# Reading an Antibody Interface on CsbD, One Mutation at a Time

The target is CsbD, a general stress protein from a Bacteroidales bacterium. The binder is an antibody Fv, one heavy-chain and one light-chain variable domain. Every structure and every outcome here is computed, inferred from how favorable the modelled interface looks; none is measured, and whether any of these designs binds in reality is unknown.

Target sequence: MNKYVKPSRNDQIWIDQKEKLLLRYSDLSDTDLYFEAGRKREMIERLGVKLGKSDAEMYLIFKSLN

Starting design: VH: QVQLQESGPGLVKPSETLSLTCTVSGGSLSNSLLTWIRQPPGKGLEWIGYIFYGQSPHYNPSLKSRVTISVDTSKSQFSLKLSSVTAADTAVYYCATLDLGSKSRDPKEFVWGHGTTVTVSS VL: DIQMTQSPSSVSASVGDRVTITCRASQGVNEVLAWYQQKPGKAPKLLIYAASILQSGVPSRFSGSGSGTDFTLTISSLQPEDFATYYCQQLFDDPWTFGQGTKVEIK

Here is the predicted structure of the unmutated complex.
Amino acid sequence: MNKYVKPSRNDQIWIDQKEKLLLRYSDLSDTDLYFEAGRKREMIERLGVKLGKSDAEMYLIFKSLN
Amino acid sequence: QVQLQESGPGLVKPSETLSLTCTVSGGSLSNSLLTWIRQPPGKGLEWIGYIFYGQSPHYNPSLKSRVTISVDTSKSQFSLKLSSVTAADTAVYYCATLDLGSKSRDPKEFVWGHGTTVTVSS
Amino acid sequence: DIQMTQSPSSVSASVGDRVTITCRASQGVNEVLAWYQQKPGKAPKLLIYAASILQSGVPSRFSGSGSGTDFTLTISSLQPEDFATYYCQQLFDDPWTFGQGTKVEIK
């Protein structure tokens, strides 16, 4: 994110969710949560593999971040 | 092992507020979905709502105007309040938790309390 | 609200029978679906989560399948301890509705 551009509402929502994920799962890093625009689903799939969670469980995890 | 126990009055008068507490032992409230469910006599299960610590609760729309779920981490408890009760609110009330914080090499657990019967009667 | 419809409402079966219970969602719920067993006077017990994943400690004769709107719980060889009421629940969208239950009874 460019430091001279205010994050959009959606960017701020993700920033808050990312902070919650990093606090909840101590072995995650920013690299684990990186994704290119439009590729968030692929990141969630990789995260599920790393955390050993099914797609349904990952859905509930992300629902718990809101 | 996580264990849950519901407590509160078994008898509540119509128009009053039903108030229940779920005490959680052997686990953390801060990384779990904290849930209330009820079952009227001889009927099926009805989800009341859930809360994740530090966030706004989610309630069944049919009950939303009358229900409050709250958390007290210092006592390892979460609570249900249901206002303006009628005979239709007579049920067994269950608390349940879903641990979202553990690594999943461990068994997945949606753990239920034993249930407590609440009767709404004069 | 997403309505969950179970079929049949009751099953009369013998020990050793294969029992199949279905659950249909009024809207897609992906795989965010759980199955529970409940005996009289007891809390529900989780059998299967994520539509097909067996909960730890649950016998392998229980299995779940399905995605989207149509889900199945199967007991491959019914045992005496399996006579109970079974519920499905979707956890995809609020409210997290349950099916009406299927009672499995001794024939």

Residues are numbered sequentially along each chain, not by an antibody scheme.

The site poses a mixed chemical problem. Its helices offer the positive side chains Lys20, Arg24 and Lys63, but also the greasy or aromatic Tyr59, Leu60 and Ile61. Nearby loops add Tyr25, Ser26, Asp27 and Lys53, with exposed backbone that can hydrogen-bond. A binder has to satisfy charge, grease and backbone together. The starting design is the first parent, and each variant is compared with the parent of the moment.

## Variant 1: heavy-chain G101L, light-chain Y49R / I53L

Evaluate the effect of heavy-chain G101L with light-chain Y49R / I53L on the affinity of the binder for the target.

Result: Affinity is predicted to decrease, and the parent stays. In the parent, heavy-chain Gly101 (CDR-H3) lightly touches the target's Arg24 and Tyr25, light-chain Tyr49 (framework) packs against Glu57, and light-chain Ile53 (CDR-L2) grazes Ser54. The variant's binding position is not predicted reliably, so its new contacts can't be read. One plausible factor is that Leu101 puts bulk where glycine has no side chain.

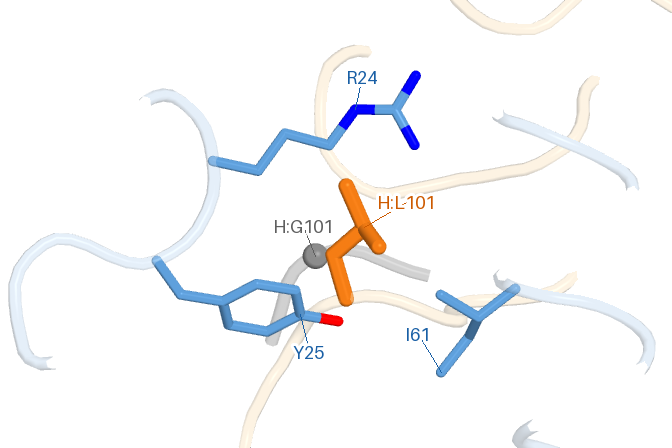
Heavy-chain G101L near the target's Arg24, Tyr25 and Ile61, with the old side chain gray, the new one orange and target residues blue. Dashes in these pictures mark polar contacts in a single prediction; some don't hold up in repeat predictions, and the text doesn't count them.

## Variant 2: heavy-chain F52L / L98I / R105N

Would heavy-chain F52L / L98I / R105N help or hurt the interaction with the target?

Result: Hurt, by a large margin in the prediction, so the parent is unchanged. Heavy-chain Phe52 (CDR-H2) lies against the target's Arg24 and Ser64. In CDR-H3, Leu98 touches Leu60 slightly and Arg105 brushes Leu51 and Gly52. Again the model settles on no dependable placement. Leucine lacks the aromatic ring that phenylalanine lays against Arg24, which may contribute, but the three mutations can't be separated.

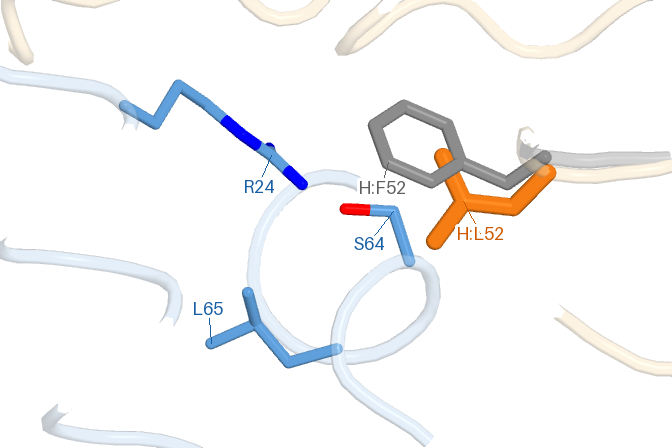
Heavy-chain F52L, laid onto the earlier design's pose, near the target's Arg24, Ser64 and Leu65.

## Variant 3: heavy-chain R105K / K108T, light-chain N30I

Is binding gained or reduced with heavy-chain R105K / K108T and light-chain N30I?

Result: Gained, and the predicted improvement is large; this variant becomes the parent. In CDR-H3, the side chain of Lys105 hydrogen-bonds to the backbone of the target's Val49, and its own backbone pairs with that of Leu51. Thr108 replaces a lysine packed on Glu57 and hydrogen-bonds to Lys53 and Glu57. In CDR-L1, Ile30 packs on Tyr59, where Asn30 had no lasting contact; a nonpolar side chain plausibly suits that aromatic surface. Some CDR-H2 packing is lost, including Tyr50 on Lys63. Which mutation matters most is unknown.

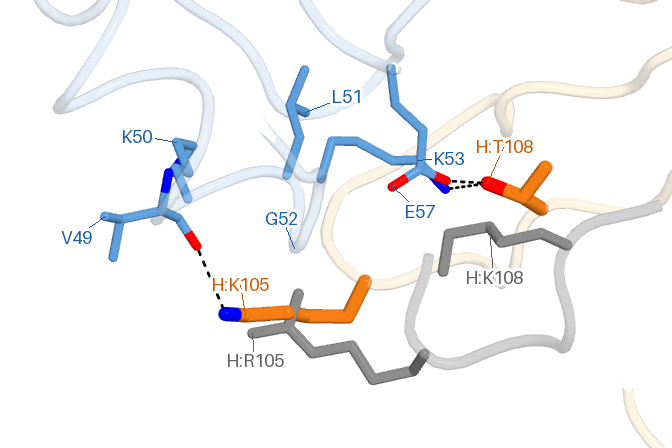
Heavy-chain R105K and K108T near the target's Val49, Lys50, Leu51, Gly52, Lys53 and Glu57.

## Variant 4: light-chain E31G / F92Y / D94N

Can the light-chain E31G / F92Y / D94N variant out-bind the parent?

Result: No, it is predicted to fall short, and the parent is kept. In CDR-L3, Tyr92 gains hydrogen bonds to the target's Arg24 and Tyr25 but gives up Phe92's packing and backbone hydrogen bond at Tyr59. Asp94 had formed a salt bridge with Lys63; Asn94 instead makes a backbone hydrogen bond to Glu57. Residue 31 (CDR-L1) contacts the target only lightly either way. A likely cost is the lost charge pair, since asparagine is neutral.

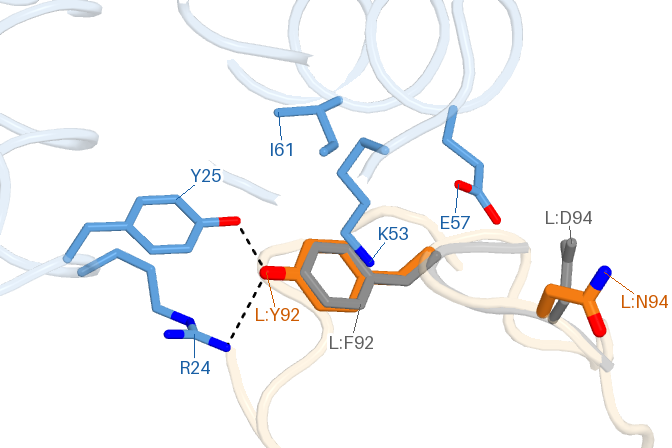
Light-chain F92Y and D94N near the target's Arg24, Tyr25, Lys53, Glu57 and Ile61, with the old binder laid onto the new pose.

## Variant 5: heavy-chain F52Y / Q55R, light-chain E31N

Evaluate the effect of heavy-chain F52Y / Q55R with light-chain E31N on the affinity of the binder for the target.

Result: Affinity is predicted to decrease sharply; the parent holds. The contacts alone would not suggest this. Heavy-chain Tyr52 keeps its packing on the target's Arg24 and adds a hydrogen bond to it, while light-chain Asn31 packs on Ala56. Heavy-chain Arg55 still lies on Lys20, and its side-chain hydrogen bond moves from the backbone of Ser64 to that of Leu65. One possible penalty is a positive arginine crowding the positive Lys20. Light-chain Ile30 also loses its packing on Tyr59.

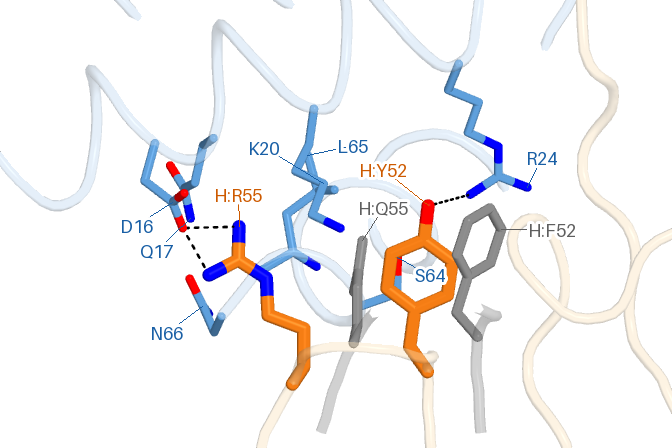
Heavy-chain Q55R and F52Y near the target's Asp16, Gln17, Lys20, Arg24, Ser64, Leu65 and Asn66.

## Variant 6: heavy-chain F52N, light-chain D93G

Would heavy-chain F52N with light-chain D93G help or hurt the interaction with the target?

Result: Hurt, and badly, according to the prediction; the parent remains. Heavy-chain Phe52 packs on the target's Arg24, whereas Asn52 has no lasting contact. Light-chain Asp93 (CDR-L3) sits close to Lys63, and Gly93 only grazes Lys53 and Glu57. The binder also docks differently, so the losses may not be purely local. Asparagine is small and has no aromatic ring, which may leave Arg24 uncovered.

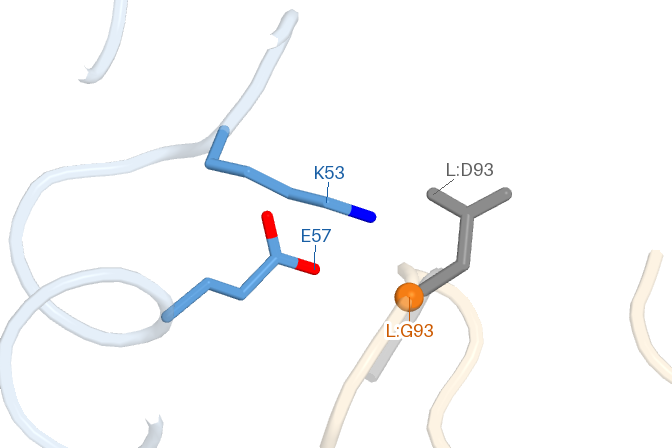
Light-chain D93G near the target's Lys53 and Glu57, with the old binder laid onto the new pose.

## Variant 7: heavy-chain S102P / S104L

Is binding gained or reduced with heavy-chain S102P / S104L?

Result: Reduced, in the model's estimate, so the parent carries on. Both positions are in CDR-H3. Ser102 makes backbone hydrogen bonds to the target's Ser26; Pro102 packs on Tyr25 instead. Ser104 hydrogen-bonds to Asp27 through both side chain and backbone and packs on Lys50, all of which Leu104 loses. Leucine's side chain is nonpolar and can't replace serine's hydrogen bond to Asp27, a probable part of the cost.

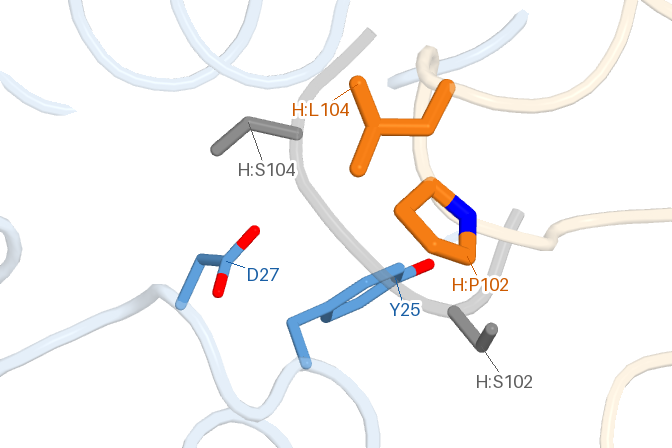
Heavy-chain S102P and S104L near the target's Tyr25 and Asp27, with the old binder laid onto the new pose.

## Variant 8: heavy-chain K105N, light-chain Y49K / F92H

Can the variant with heavy-chain K105N and light-chain Y49K / F92H out-bind the parent?

Result: No, it is predicted to fall far short, and the parent stands. Heavy-chain Asn105 loses both of Lys105's hydrogen bonds, to the target's Val49 and Leu51. Light-chain Lys49 no longer packs on Glu57 as Tyr49 does. His92 finds Tyr25, Lys53 and Ile61 but leaves Tyr59. The whole pose differs, so these changes can't be weighed one by one. Asparagine is shorter than lysine and uncharged, which may be why the Val49 contact fails.

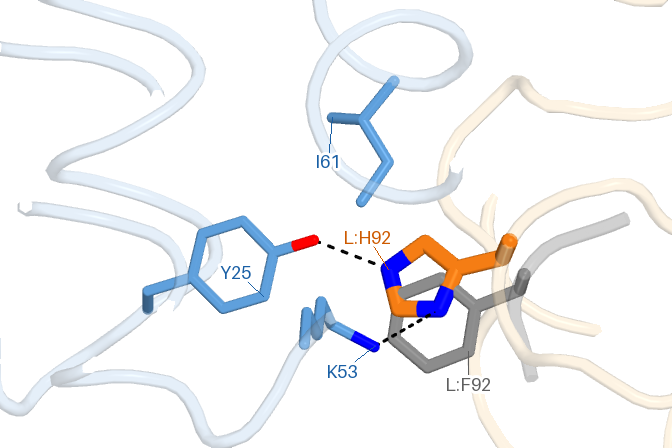
Light-chain F92H near the target's Tyr25, Lys53 and Ile61, with the old binder laid onto the new pose.

## Variant 9: heavy-chain Q55G, light-chain V32L

Evaluate the effect of heavy-chain Q55G with light-chain V32L on the affinity of the binder for the target.

Result: Affinity is expected to decrease, leaving the parent in place. Heavy-chain Gln55 packs on the target's Lys20 and hydrogen-bonds to the backbone of Ser64; Gly55, having no side chain, can do neither, a reasonable explanation for some of the loss. Light-chain Leu32 keeps Val32's packing on Ala56 and Tyr59 and adds Leu60. Elsewhere, heavy-chain Leu100 loses its packing on Glu57 and Leu60.

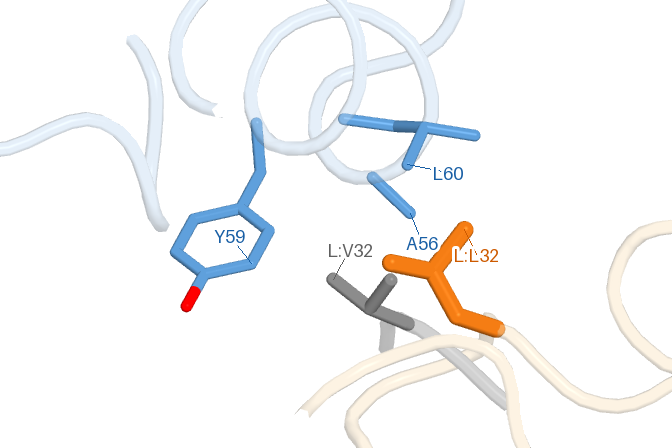
Light-chain V32L near the target's Ala56, Tyr59 and Leu60.

## Variant 10: heavy-chain L98I / L100Q

Would heavy-chain L98I / L100Q help or hurt the interaction with the target?

Result: Help, the prediction says, and this variant is the new parent. Both positions are in CDR-H3. Leu100 packs on the target's Glu57, Leu60 and Ile61. Gln100 keeps only the Ile61 packing, but its side chain hydrogen-bonds to Ser64 and its backbone reaches Lys53 as well as Tyr25. Heavy-chain Gln55 also gains a hydrogen bond to Arg24. Ile98 has no steady contact, and Leu98 had little. A polar side chain plausibly suits Ser64 better than leucine does.

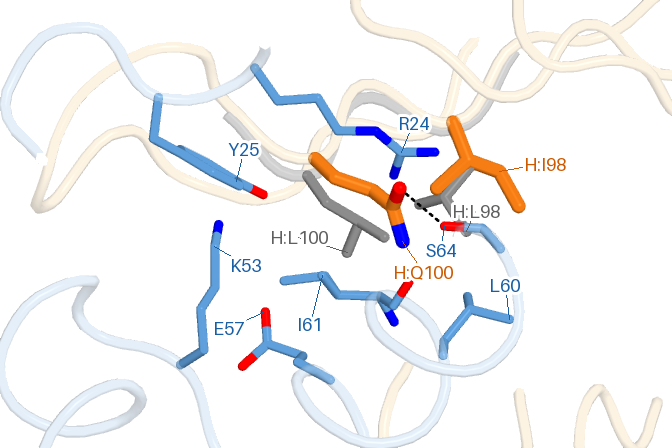
Heavy-chain L100Q and L98I near the target's Arg24, Tyr25, Lys53, Glu57, Leu60, Ile61 and Ser64.

## Variant 11: heavy-chain Y50F / F52E

Is binding gained or reduced with heavy-chain Y50F / F52E?

Result: Reduced, by prediction; the parent is retained. Glu52 forms a salt bridge with the target's Arg24, a sensible pairing of opposite charges, yet the neighborhood loosens. Gln55 loses its hydrogen bonds to Arg24 and the Ser64 backbone, though it gains one to Lys20, and His58 (CDR-H2) loses its bond to the backbone of Asn66. Phe50 gives up Tyr50's slight contact with Lys63 and Ser64. The new charge pair apparently doesn't repay these losses.

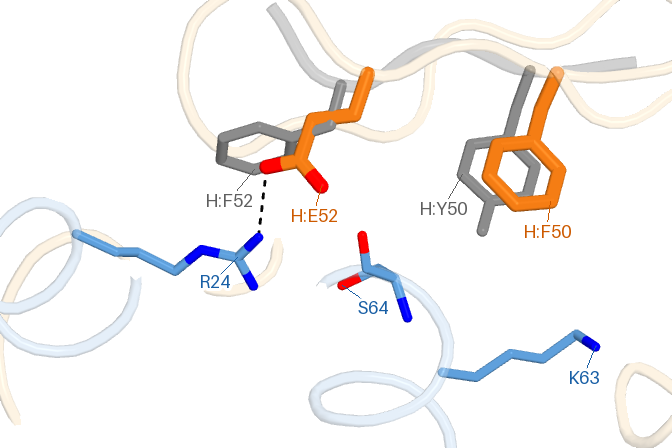
Heavy-chain F52E and Y50F near the target's Arg24, Lys63 and Ser64.

## Variant 12: heavy-chain F52L / G101R

Can the heavy-chain F52L / G101R variant out-bind the parent?

Result: No, the model places it far behind, and the parent stays. The binder moves to a different pose, in which Leu52 packs on the target's Asp11 and Ile15 rather than on Arg24. Arg101 has no lasting contact where Gly101 lightly touched Arg24 and Tyr25. Adding a positive side chain beside Arg24 is a possible source of repulsion, though Leu52 may be equally responsible.

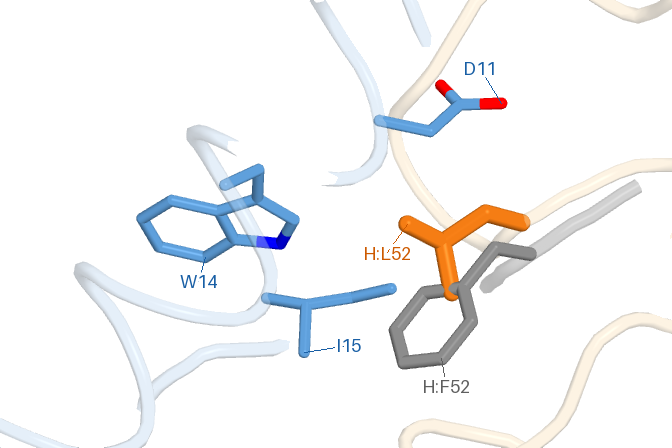
Heavy-chain F52L near the target's Asp11, Trp14 and Ile15, with the old binder laid onto the new pose.

## Variant 13: heavy-chain P107I, light-chain V32W

Evaluate the effect of heavy-chain P107I with light-chain V32W on the affinity of the binder for the target.

Result: Affinity is predicted to decrease greatly, and the parent is kept. Light-chain Val32 packs on the target's Ala56 and Tyr59, while heavy-chain Pro107 (CDR-H3) only skims Lys53. The variant's placement is too uncertain to interpret its contacts. Tryptophan is much larger than valine and may not fit the same space, but P107I could also contribute.

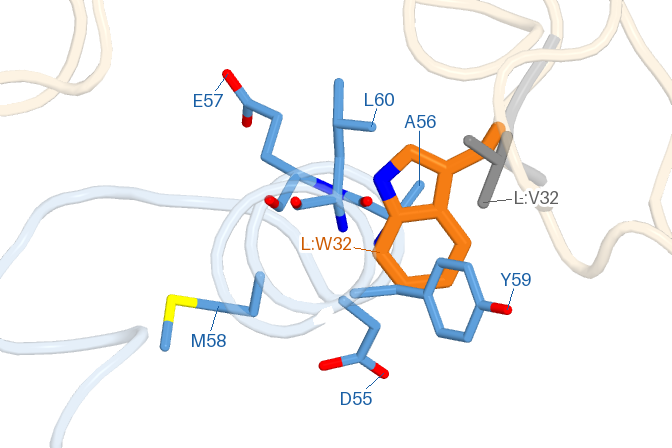
Light-chain V32W, laid onto the earlier design's pose, near the target's Asp55, Ala56, Glu57, Met58, Tyr59 and Leu60.

## Variant 14: heavy-chain N31W / G101D / S102Y

Would heavy-chain N31W / G101D / S102Y help or hurt the interaction with the target?

Result: Hurt, with a large predicted loss, so the parent is untouched. Asn31 (CDR-H1) packs on the target's Arg24 and hydrogen-bonds to its backbone; Ser102 makes backbone hydrogen bonds to Ser26. In the shifted pose, none of the three new residues holds a steady contact, and Gln55 and His58 lose hydrogen bonds too. All three replacements are bulkier, which may push the loops away.

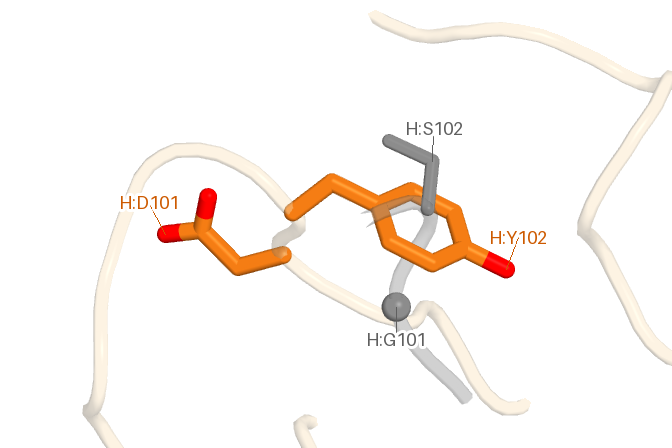
Heavy-chain S102Y and G101D, with the old binder laid onto the new pose and no target residue close enough to be drawn.

## Variant 15: heavy-chain F52M / Q55D / K105Y

Is binding gained or reduced with heavy-chain F52M / Q55D / K105Y?

Result: Reduced, and heavily, in the prediction; the parent survives. Met52 no longer packs on the target's Arg24. Asp55 loses every contact Gln55 had with Lys20, Arg24 and Ser64, despite a charge that should attract the two basic residues. Tyr105 drops the hydrogen bonds to Val49 and Leu51 and merely grazes Lys63. Aspartate's shorter side chain may not reach, but the triple change hides each mutation's share.

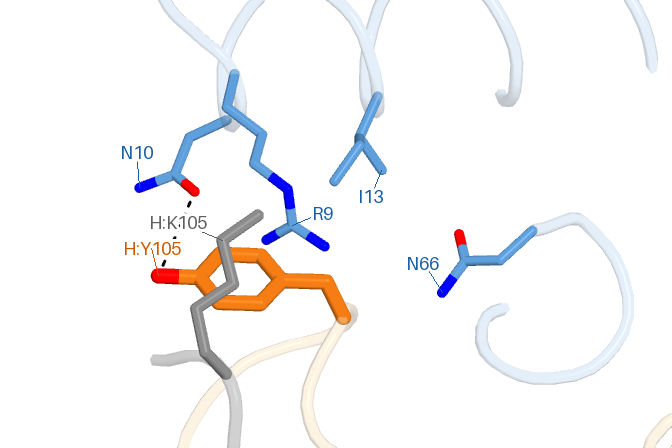
Heavy-chain K105Y near the target's Arg9, Asn10, Ile13 and Asn66, with the old binder laid onto the new pose.

## Variant 16: heavy-chain F52D / K105A

Can the heavy-chain F52D / K105A variant out-bind the parent?

Result: No, it is predicted to trail by a wide margin. Asp52 forms a salt bridge with the target's Arg24, but Gln55 loses its hydrogen bonds to Arg24 and Ser64, and His58 loses Asn66. Ala105 keeps the backbone pairing with Leu51 but not the side-chain hydrogen bond to the Val49 backbone, because alanine has no polar group to make it.

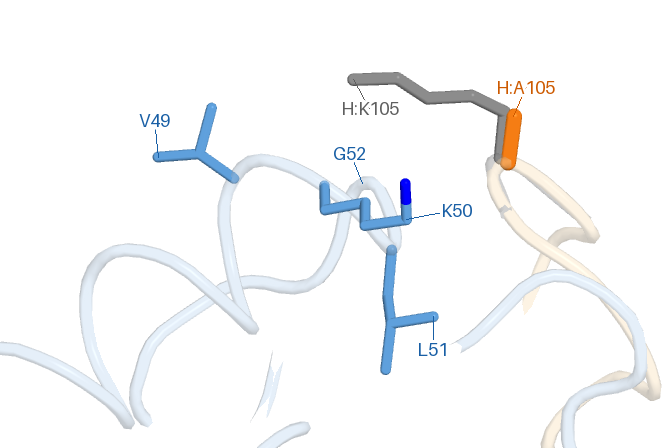
Heavy-chain K105A near the target's Val49, Lys50, Leu51 and Gly52.

## The final design

The best design is Variant 10, predicted to be far better than the start. It carries heavy-chain L98I / L100Q / R105K / K108T and light-chain N30I.

Final design: VH: QVQLQESGPGLVKPSETLSLTCTVSGGSLSNSLLTWIRQPPGKGLEWIGYIFYGQSPHYNPSLKSRVTISVDTSKSQFSLKLSSVTAADTAVYYCATIDQGSKSKDPTEFVWGHGTTVTVSS VL: DIQMTQSPSSVSASVGDRVTITCRASQGVIEVLAWYQQKPGKAPKLLIYAASILQSGVPSRFSGSGSGTDFTLTISSLQPEDFATYYCQQLFDDPWTFGQGTKVEIK

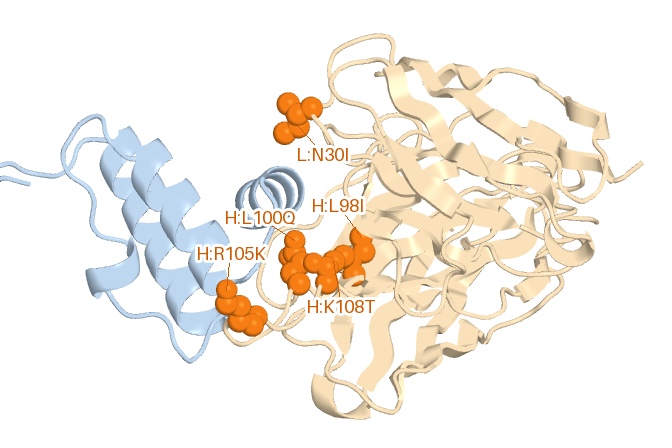
The whole final complex, with the target pale blue, the binder pale orange and the side chains that differ from the start shown as orange spheres.

## What this target wants from a binder

The predictions favor an aromatic phenylalanine at heavy-chain 52, against the target's Arg24. Replacements there all sit in lower-ranked variants, even when Tyr, Glu or Asp makes a new polar contact, though each came with other mutations. Beside it, a neutral, polar glutamine at 55 reaches Lys20, Arg24 and Ser64; Arg, Gly and Asp all appear in losing combinations.

In CDR-H3, the favored pattern is polar: Gln100 toward Ser64, Ser102 at Ser26, Ser104 at Asp27, Lys105 at the Val49 backbone and Thr108 at Lys53 and Glu57. Small residues at 101 and 102 also look prudent, since every bulkier substitution there accompanies a loss.

The light-chain wants modest nonpolar side chains at 30 and 32 against Tyr59 and Ala56, an aromatic Phe92 on Tyr59, and a negative Asp94 for Lys63. Avoid trading these for a single attractive new contact: a salt bridge to Arg24 doesn't rescue a variant whose neighboring hydrogen bonds disappear. Because most mutations were tried together, these are leanings to test, not rules.